Student: Our target is the probable chemoreceptor glutamine deamidase CheD from Thermodesulfobium, possibly just one domain of it. Its sequence is: MAEYFCGMGEWAVGQAGDILCARGLGSCIGLVLIDNKKRMAAMAHVMLPSSNGKTDMPTKYADTAVNFLLEQLRKNGSSMDISSKMAGGAKMFNVSESSLLDIGRRNAEALENSLKEAGITLVSKDVGGSFARTVTFDVMKRKFLVKTIGRGEVEI
The binder is a nanobody, numbered straight along the chain, and it starts as: QVQLVESGGGLVQAGGSLRLSCAASGSTYSMSLVGWYRQAPGKQRDFLAVIYGDGDTKYADSVKGRFTISRDNAKNTAYLQMNSLKVEDTAVYYCAAVFDEDPDYLYWGQGTQVTVSS

A model of the two together, with the target as the first chain:
Amino acid sequence: MAEYFCGMGEWAVGQAGDILCARGLGSCIGLVLIDNKKRMAAMAHVMLPSSNGKTDMPTKYADTAVNFLLEQLRKNGSSMDISSKMAGGAKMFNVSESSLLDIGRRNAEALENSLKEAGITLVSKDVGGSFARTVTFDVMKRKFLVKTIGRGEVEI
Amino acid sequence: QVQLVESGGGLVQAGGSLRLSCAASGSTYSMSLVGWYRQAPGKQRDFLAVIYGDGDTKYADSVKGRFTISRDNAKNTAYLQMNSLKVEDTAVYYCAAVFDEDPDYLYWGQGTQVTVSS
């Protein structure tokens, strides 16, 4: 039993009794892929919407993270019957036309597209807003908690 | 350590053109986005254009068709081509960038003066 912290661009796989955590999700997204048959999950702290062909940190980018996490689940004996949840993607800049500099929105949109392309249901999301989040996933209980500064903690 | 440096400003007659450059120094990290802003005396700093890491672009309505943003990833540099300049384009022009290593921090350049004479 362990608690795994996913820093920016990092990832982890958890088994029954493990907690997966991503802190300080400003514009970044905490994505969890959940095995529907086994008590197993994988989490990534996704930072940017597009890899632009880079291959050295797949979970850093929304367009490569999903397939990478699926491969890690496969290597760890997943049933490959997978659903997903995610949170984060806040708008962090207070400048004119800040919606166009909204990396958080671009991350969320890119991940949703990647999940759709992989045929993975996105069961719940808590994205957008202007406040940083922390997420935890309890693998045994399949409980995804989102703590938002200013709004407290919510299960999604 | 990481700095953004604008260049290419100056004095130009109305109807003329200028090309601004924004060079990132002190880093090998890519810019996940680069934008251009401007600020006229007594006014707010206004958005002009943005280019993303994948090459997609967006423009403020006030400059569409006259300004073009582009980037050279090998040089870690962005450009703003400004055509059909008007007196009301007179301002200090700033670039702003987000780097791949920290998407929640927006870097600003020092600014470059553009003056459009009638």
Where does it sit?

Tutor: On a mixed surface. The target's Phe93, Leu101 and Ile103 form a greasy patch, and around it lie Ser27, a run of polar residues near Ser98, and the positive charges of Lys54, Lys60 and Arg106. In the starting model, binder Asp54 pairs with target Arg106, binder Asp100 pairs with target Lys54, and binder Asp104 hydrogen-bonds to target Ser27. All of this, structures and binding effects alike, is computed, and only experiments could confirm it.

Student: Take the starting design as the reference. The first mutant combines G53N, E101W and L106I. Gly53, in CDR2, makes a backbone hydrogen bond to target Asn52. In CDR3, Glu101 only grazes Met8, Met47 and Lys60, while Leu106 lies against Phe93 and Leu101. What happens?

Tutor: Predicted affinity falls sharply, so the reference stays. Yet Asn53 keeps the bond to Asn52 and adds one to the backbone of Ser50, and Ile106 touches the same two residues as Leu106. Trp101 still only grazes the target. Some neighbouring contacts disappear, including Tyr37's bond to the backbone of Ser96, but the contacts don't account for so large a drop.

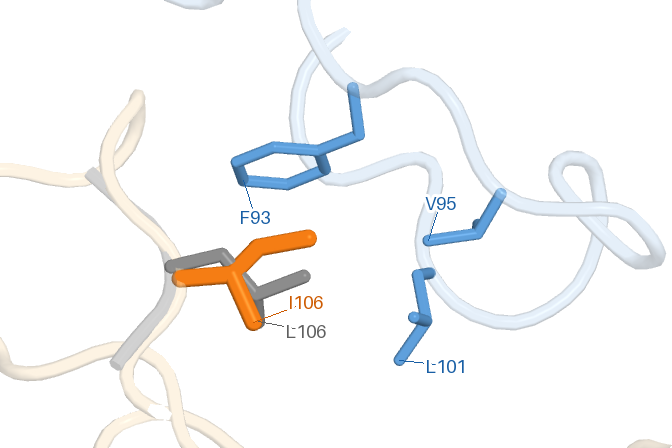
L106I in close-up, with the old side chain gray, the new one orange, and target residues Phe93, Val95 and Leu101 blue. Each close-up shows one of several predicted models, with close polar atoms joined by dashes; the text goes by what most predictions agree on, which may be fewer bonds.

Student: Next come Y52D, K58E and L106M. In CDR2, Tyr52 hydrogen-bonds to the backbone of target Leu100 and rests on Arg106, and Lys58 lies against Leu100. Leu106 still covers Phe93 and Leu101.

Tutor: This mutant ranks better and becomes the reference, carrying Asp52, Glu58 and Met106. Asp52 now forms a salt bridge with target Arg106. Glu58 hydrogen-bonds to Ser98 and Ser99 and to the backbone of Ser99 and Leu100. Met106 keeps Phe93 but loses Leu101. A negative side chain facing a positive arginine probably helps, though the three replacements arrive together and can't be credited separately.

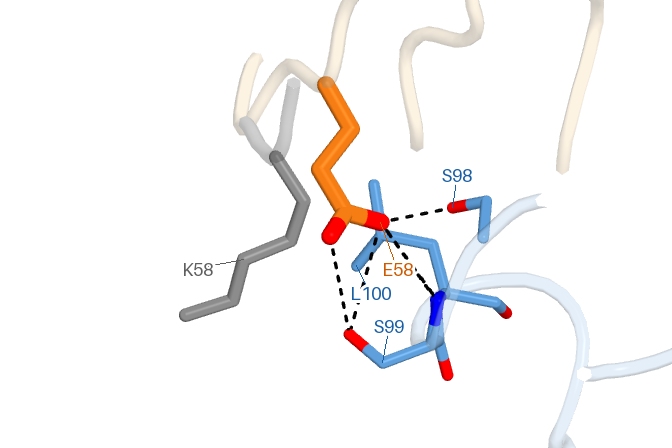
K58E in close-up, with target residues Ser98, Ser99 and Leu100.

Student: Now D52N, P103D and Y105R on that reference. Asp52 has its salt bridge with Arg106. Pro103, in CDR3, nestles against Cys28, Met47 and Ile103, and Tyr105 just brushes Phe93.

Tutor: The combination is predicted to be severely damaging, and it is dropped. The model finds no reliable placement for this mutant, so there are no new contacts to read. One plausible factor is that Asn52 has no charge to offer Arg106, but Asp103 puts a charge among largely greasy neighbours at the same time, and the two effects can't be separated.

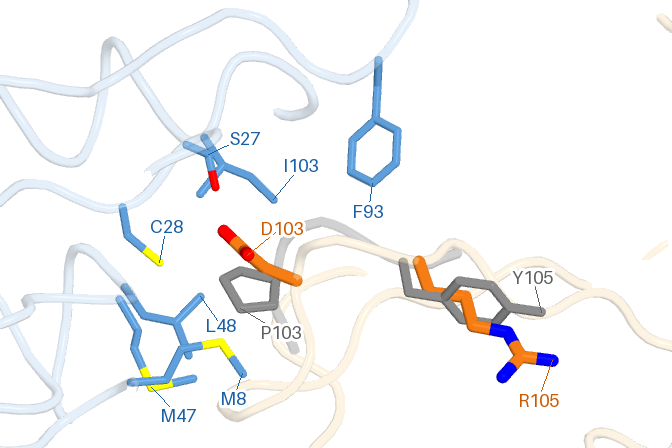
P103D and Y105R laid onto the earlier design's pose, near target residues Met8, Ser27, Cys28, Met47, Leu48, Phe93 and Ile103.

Student: Then V50I with Y105R. Val50, in CDR2, touches target Leu100, and Tyr105 still brushes Phe93.

Tutor: Here the prediction is advantageous, and both replacements join the reference. Ile50 reaches Leu101 as well as Leu100, while Arg105 brushes Phe93 much as Tyr105 did. Asp100 also gains a hydrogen bond to target Tyr61, although Glu58 loses its bond to the backbone of Leu100. A slightly larger greasy side chain likely suits the two leucines, but Arg105 may contribute too.

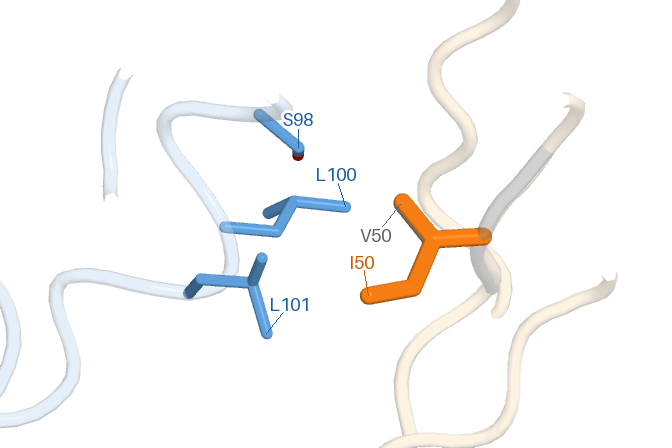
V50I in close-up, with target residues Ser98, Leu100 and Leu101.

Student: What about S30G and L33F, both in CDR1? Ser30 lightly touches Lys54. Leu33 covers Leu100, Leu101 and Ile103.

Tutor: It ranks far worse, and the reference is unchanged. Phe33 covers the same three target residues, and Gly30 has no steady contact. Elsewhere, Asp100 loses its salt bridge with Lys60, and Ser32 lets go of Leu48. The lost charge pairing may explain part of the fall, but which replacement causes it is unclear.

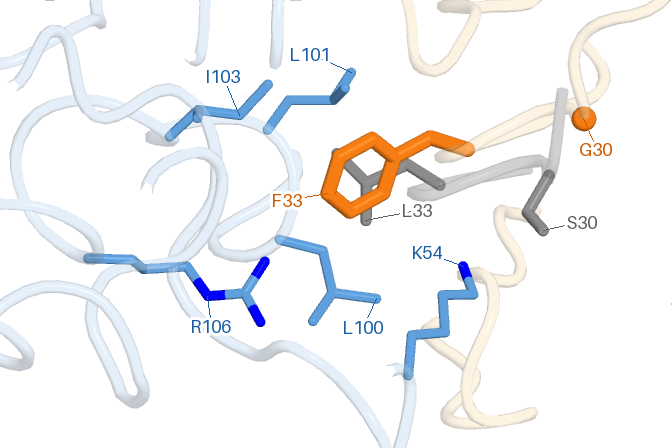
L33F and S30G in close-up, with target residues Lys54, Leu100, Leu101, Ile103 and Arg106.

Student: The following mutant has Y29K, D102A and D104Q. Tyr29, in CDR1, grazes Lys60. In CDR3, Asp102 rests on Met8, and Asp104 sits against Gly26, Ser27 and Met92, bonding to both the side chain and the backbone of Ser27.

Tutor: Predicted affinity falls, though less steeply than in the mutants rejected so far, and the set is not kept. Gln104 bonds to the backbone of Gly26, Ser27 and Cys28 but loses the bond to Ser27's side chain. Lys29 and Ala102 make no steady contact. Asp100 switches its salt bridge from Lys60 to Lys54. Alanine is probably too small to replace Asp102's contact with Met8, but that is only one of three changes.

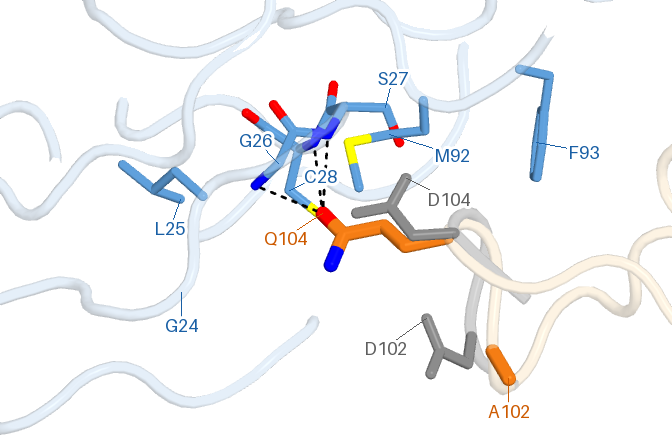
D104Q and D102A in close-up, with target residues Gly24, Leu25, Gly26, Ser27, Cys28, Met92 and Phe93.

Student: Now G53S, P103L and M106L. Gly53 grazes Asn52, Pro103 touches Cys28, Met47, Leu48 and Ile103, and Met106 lies on Phe93.

Tutor: The mutant is predicted to be badly damaging, so the reference holds. Leu103 keeps Met47 and Leu48 but loses Cys28 and Ile103. Leu106 still meets Phe93, and Ser53 has no steady contact. Asp100 also loses its backbone bond to Lys60. Leucine is as greasy as proline, so greasiness alone does not seem to be enough at 103.

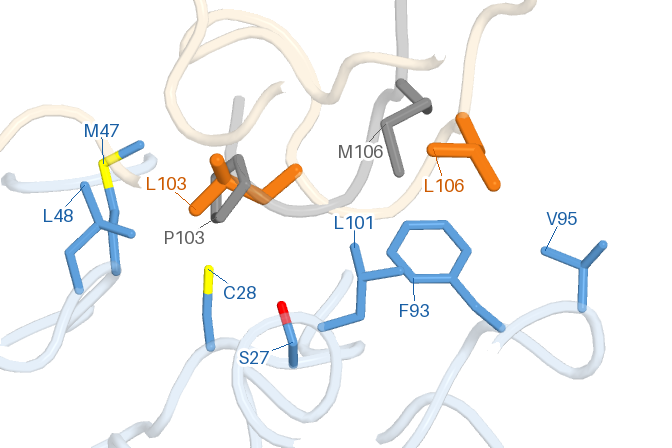
P103L and M106L in close-up, with target residues Ser27, Cys28, Met47, Leu48, Phe93, Val95 and Leu101.

Student: I50L, V98P and D104E come next. Ile50 covers Leu100 and Leu101, Val98 in CDR3 sits on Phe93, and Asp104 holds Ser27.

Tutor: It ranks far below the reference and goes no further. The model can't place this mutant reliably, so contacts offer no explanation. Glu104 keeps the negative charge on a longer side chain, which may fit less well beside Ser27, but either of the other replacements could be responsible.

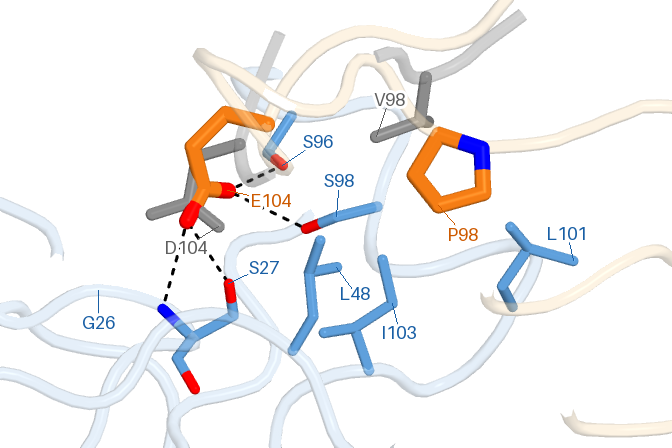
D104E and V98P in close-up, with target residues Gly26, Ser27, Leu48, Ser96, Ser98, Leu101 and Ile103.

Student: Then P103G and M106L, with Pro103 and Met106 touching what they did before.

Tutor: Another large predicted loss, and the reference stays. Gly103 only grazes Ser27, Phe93 and Ile103, while Leu106 remains on Phe93. Asp100 loses its salt bridge with Lys60 again. Glycine has no side chain to fill proline's place, which is a likely part of the problem.

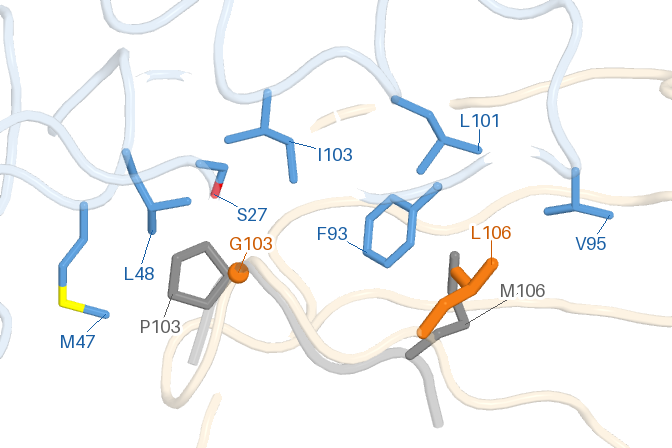
P103G and M106L in close-up, with target residues Ser27, Met47, Leu48, Phe93, Val95, Leu101 and Ile103.

Student: Would something bigger work there? This mutant has P103F, plus T57I in CDR2, where Thr57 merely grazes Leu100.

Tutor: Predicted affinity drops steeply here too, and neither replacement is adopted. Phe103 contacts Met8, Ser27, Cys28 and Met47 but gives up Leu48 and Ile103. Ile57 changes little at its own position. Asp100 loses its bonds to the backbone of nothing less than its key partners, Lys60 and Tyr61, keeping only the salt bridge and packing with Lys60. The large aromatic ring may crowd the neighbouring loop residues.

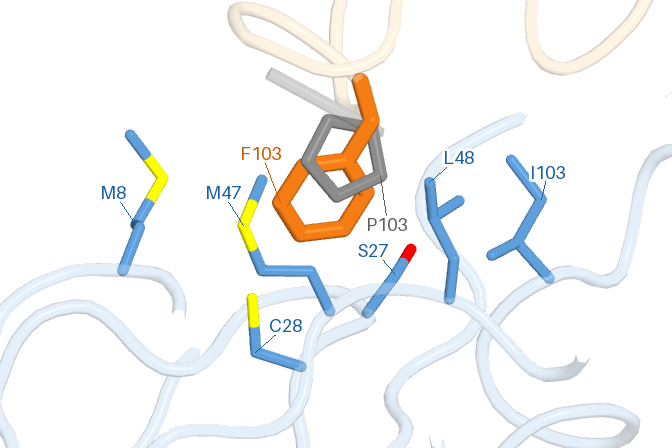
P103F in close-up, with target residues Met8, Ser27, Cys28, Met47, Leu48 and Ile103.

Student: Now D52Y and E58K, which restore the starting residues at two positions. Asp52 pairs with Arg106, and Glu58 bonds to Ser98 and Ser99.

Tutor: The reversal is predicted to be heavily damaging, so Asp52 and Glu58 remain. Tyr52 again bonds to the backbone of Leu100 and rests on Arg106, and Lys58 touches only Leu100. The salt bridge and the serine bonds are gone. This is informative because nothing else changes: the acidic pair matters in the prediction, probably through its charge, though the share of each residue stays unknown.

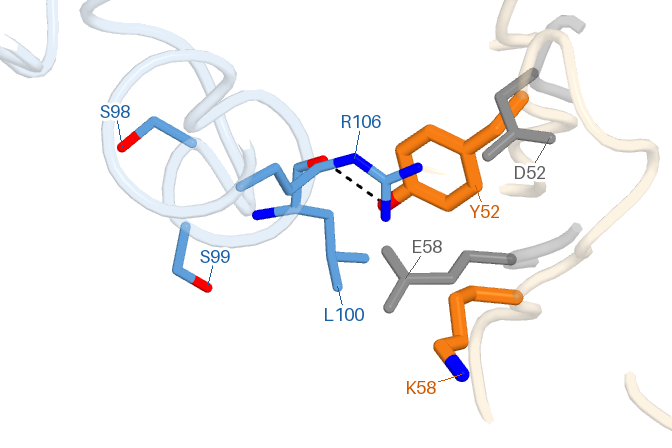
E58K and D52Y in close-up, with target residues Ser98, Ser99, Leu100 and Arg106.

Student: The next mutant is P103F, D104A and R105Y. Pro103 and Asp104 have their usual contacts, and Arg105 brushes Phe93.

Tutor: It ranks far worse and is set aside. No dependable placement emerges, so the new contacts are unknown. Alanine can't form Asp104's side-chain hydrogen bonds to Ser27, which may well contribute, but Phe103 is present too.

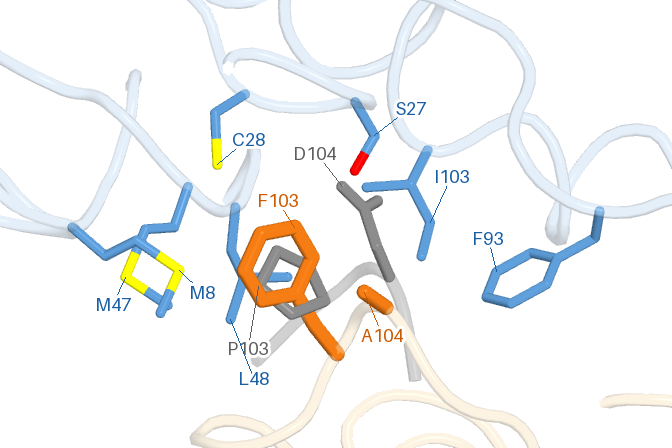
P103F and D104A in close-up, with target residues Met8, Ser27, Cys28, Met47, Leu48, Phe93 and Ile103.

Student: What of D56L and V98F? Asp56, in CDR2, grazes Leu100, and Val98 sits on Phe93.

Tutor: Although both new side chains gain contacts, predicted affinity falls a long way, and the reference survives. Leu56 settles on Leu100, and Phe98 touches Phe93, Leu101 and Ile103. Meanwhile Pro103 loses Leu48 and Ile103, and Asp102 loses Met8. The bulk of Phe98 may be displacing Pro103, but Leu56 can't be ruled out.

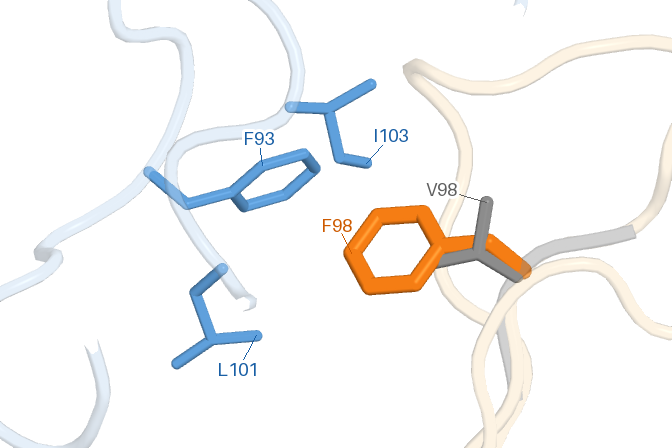
V98F in close-up, with target residues Phe93, Leu101 and Ile103.

Student: Then D100R and D104E. Asp100 has a salt bridge and a backbone hydrogen bond with Lys60, plus a bond to Tyr61. Asp104 still holds Ser27.

Tutor: The pair is predicted to be strongly damaging and is not carried forward. Again the model gives no trustworthy placement. Arg100 would bring a positive charge towards Lys60, so repulsion is a reasonable guess, with Glu104 as a second suspect.

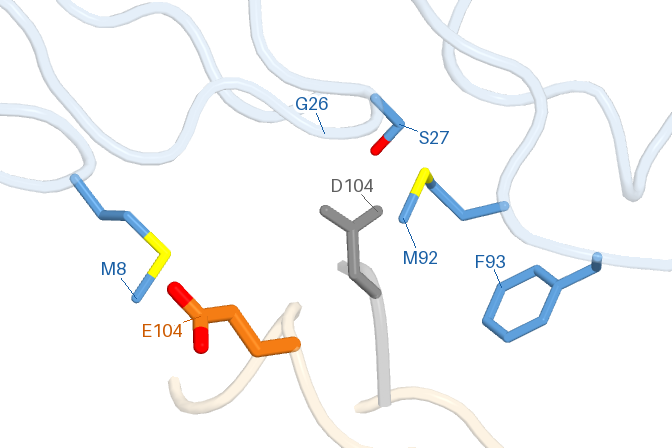
D104E laid onto the earlier design's pose, near target residues Met8, Gly26, Ser27, Met92 and Phe93.

Student: Could a greasy residue replace Asp100? This mutant has D100L with P103G.

Tutor: It ranks far worse, leaving the reference as it was. Leu100 turns to Leu48 and Ile103, and Gly103 merely grazes Met8. All of Asp100's contacts with Lys60 and Tyr61 vanish. An uncharged side chain can't pair with lysine, which likely hurts, but losing Pro103 clouds the reading.

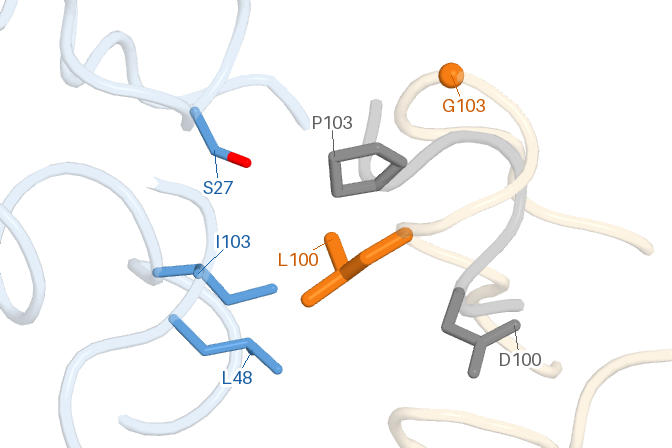
D100L and P103G, with the old binder laid onto the new pose, near target residues Ser27, Leu48 and Ile103.

Student: Here is D100I without a change at 103. It comes with D54H, where Asp54 in CDR2 bonds to Ser50 and Asn52.

Tutor: The predicted loss is large once more, and the reference stands. His54 keeps both bonds and also packs against those residues. Ile100 contacts Leu48 and Lys54 but loses Lys60 and Tyr61. Since position 54 holds its contacts, the missing charge at 100 is the likelier cause, though not a proven one.

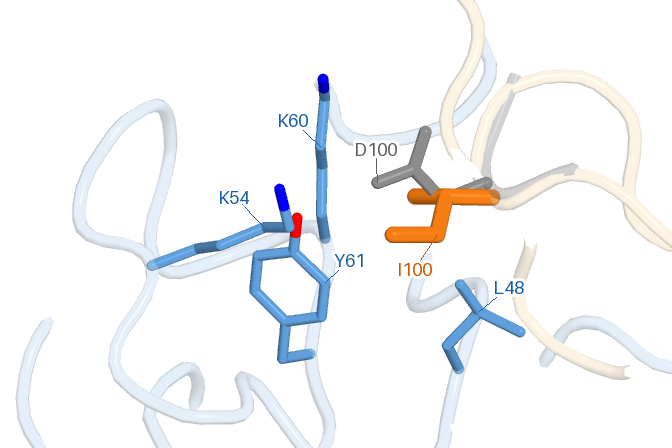
D100I in close-up, with target residues Leu48, Lys54, Lys60 and Tyr61.

Student: And S32A with F99L? Ser32, in CDR1, touches Leu48, and Phe99, in CDR3, has no steady contact with the target.

Tutor: Predicted affinity rises, and both replacements enter the reference. Ala32 still touches Leu48, and Leu99 makes no steady contact. Gly53 regains its backbone bond to Asn52, and Val98 adds Ile103. Nonpolar alanine may suit Leu48 better than serine does, but the direct contacts barely change, so the gain is only partly explained.

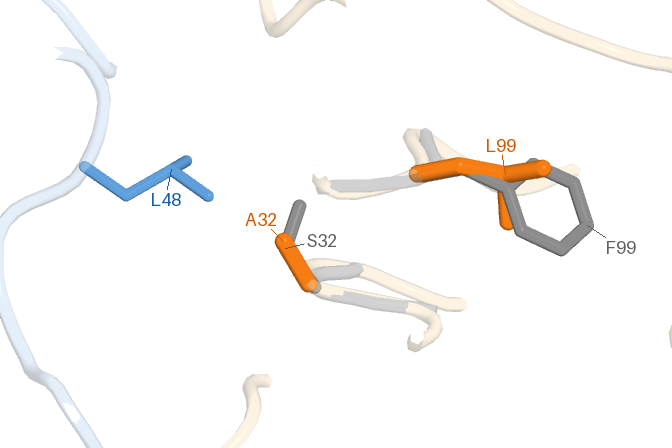
S32A and F99L in close-up, with target residue Leu48.

Student: So where does the design end up?

Tutor: This last reference is the best of the run and is predicted to bind far better than the start. It carries S32A, V50I, Y52D, K58E, F99L, Y105R and L106M. Its sequence is: QVQLVESGGGLVQAGGSLRLSCAASGSTYSMALVGWYRQAPGKQRDFLAIIDGDGDTEYADSVKGRFTISRDNAKNTAYLQMNSLKVEDTAVYYCAAVLDEDPDRMYWGQGTQVTVSS

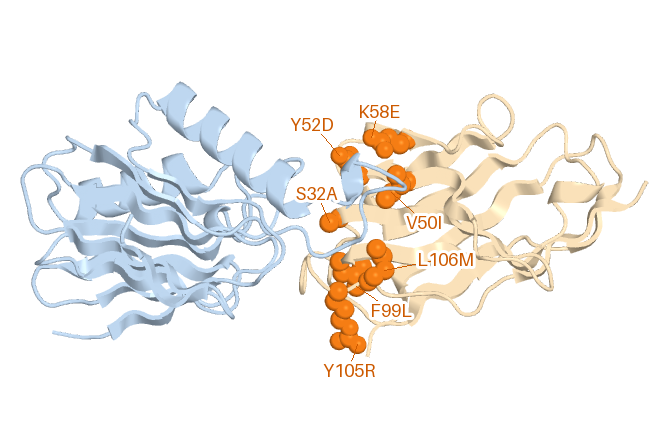
The whole final complex, with the target pale blue, the binder pale orange, and the side chains that differ from the start shown as orange spheres.

Student: What does this target want from a binder?

Tutor: The predictions favor acids placed opposite its polar and positive spots. Asp52 faces Arg106 and Glu58 faces Ser98 and Ser99, and reversing the two together is costly. Asp100 serves Lys60 and Tyr61, and arginine, leucine and isoleucine all fare far worse there. Asp104 serves Ser27, and glutamine, glutamate and alanine all rank lower. Those changes at 100 and 104 always come with others, so the case is consistent rather than proven.

Student: And the greasy patch?

Tutor: It favors side chains of fitting size. Pro103 looks hard to replace: aspartate, leucine, glycine and phenylalanine all appear only in mutants that rank far worse, though never alone. Val98 does better than proline or phenylalanine in the mutants tried, with the same caution. Leu33, Ile50 and Met106 cover Leu100, Leu101 and Phe93, and Ala32 meets Leu48. The thing to avoid is trading a charged contact for a greasy one, or adding bulk just because it touches more of the target. Phe98 gains contacts, and its mutant still ranks far worse.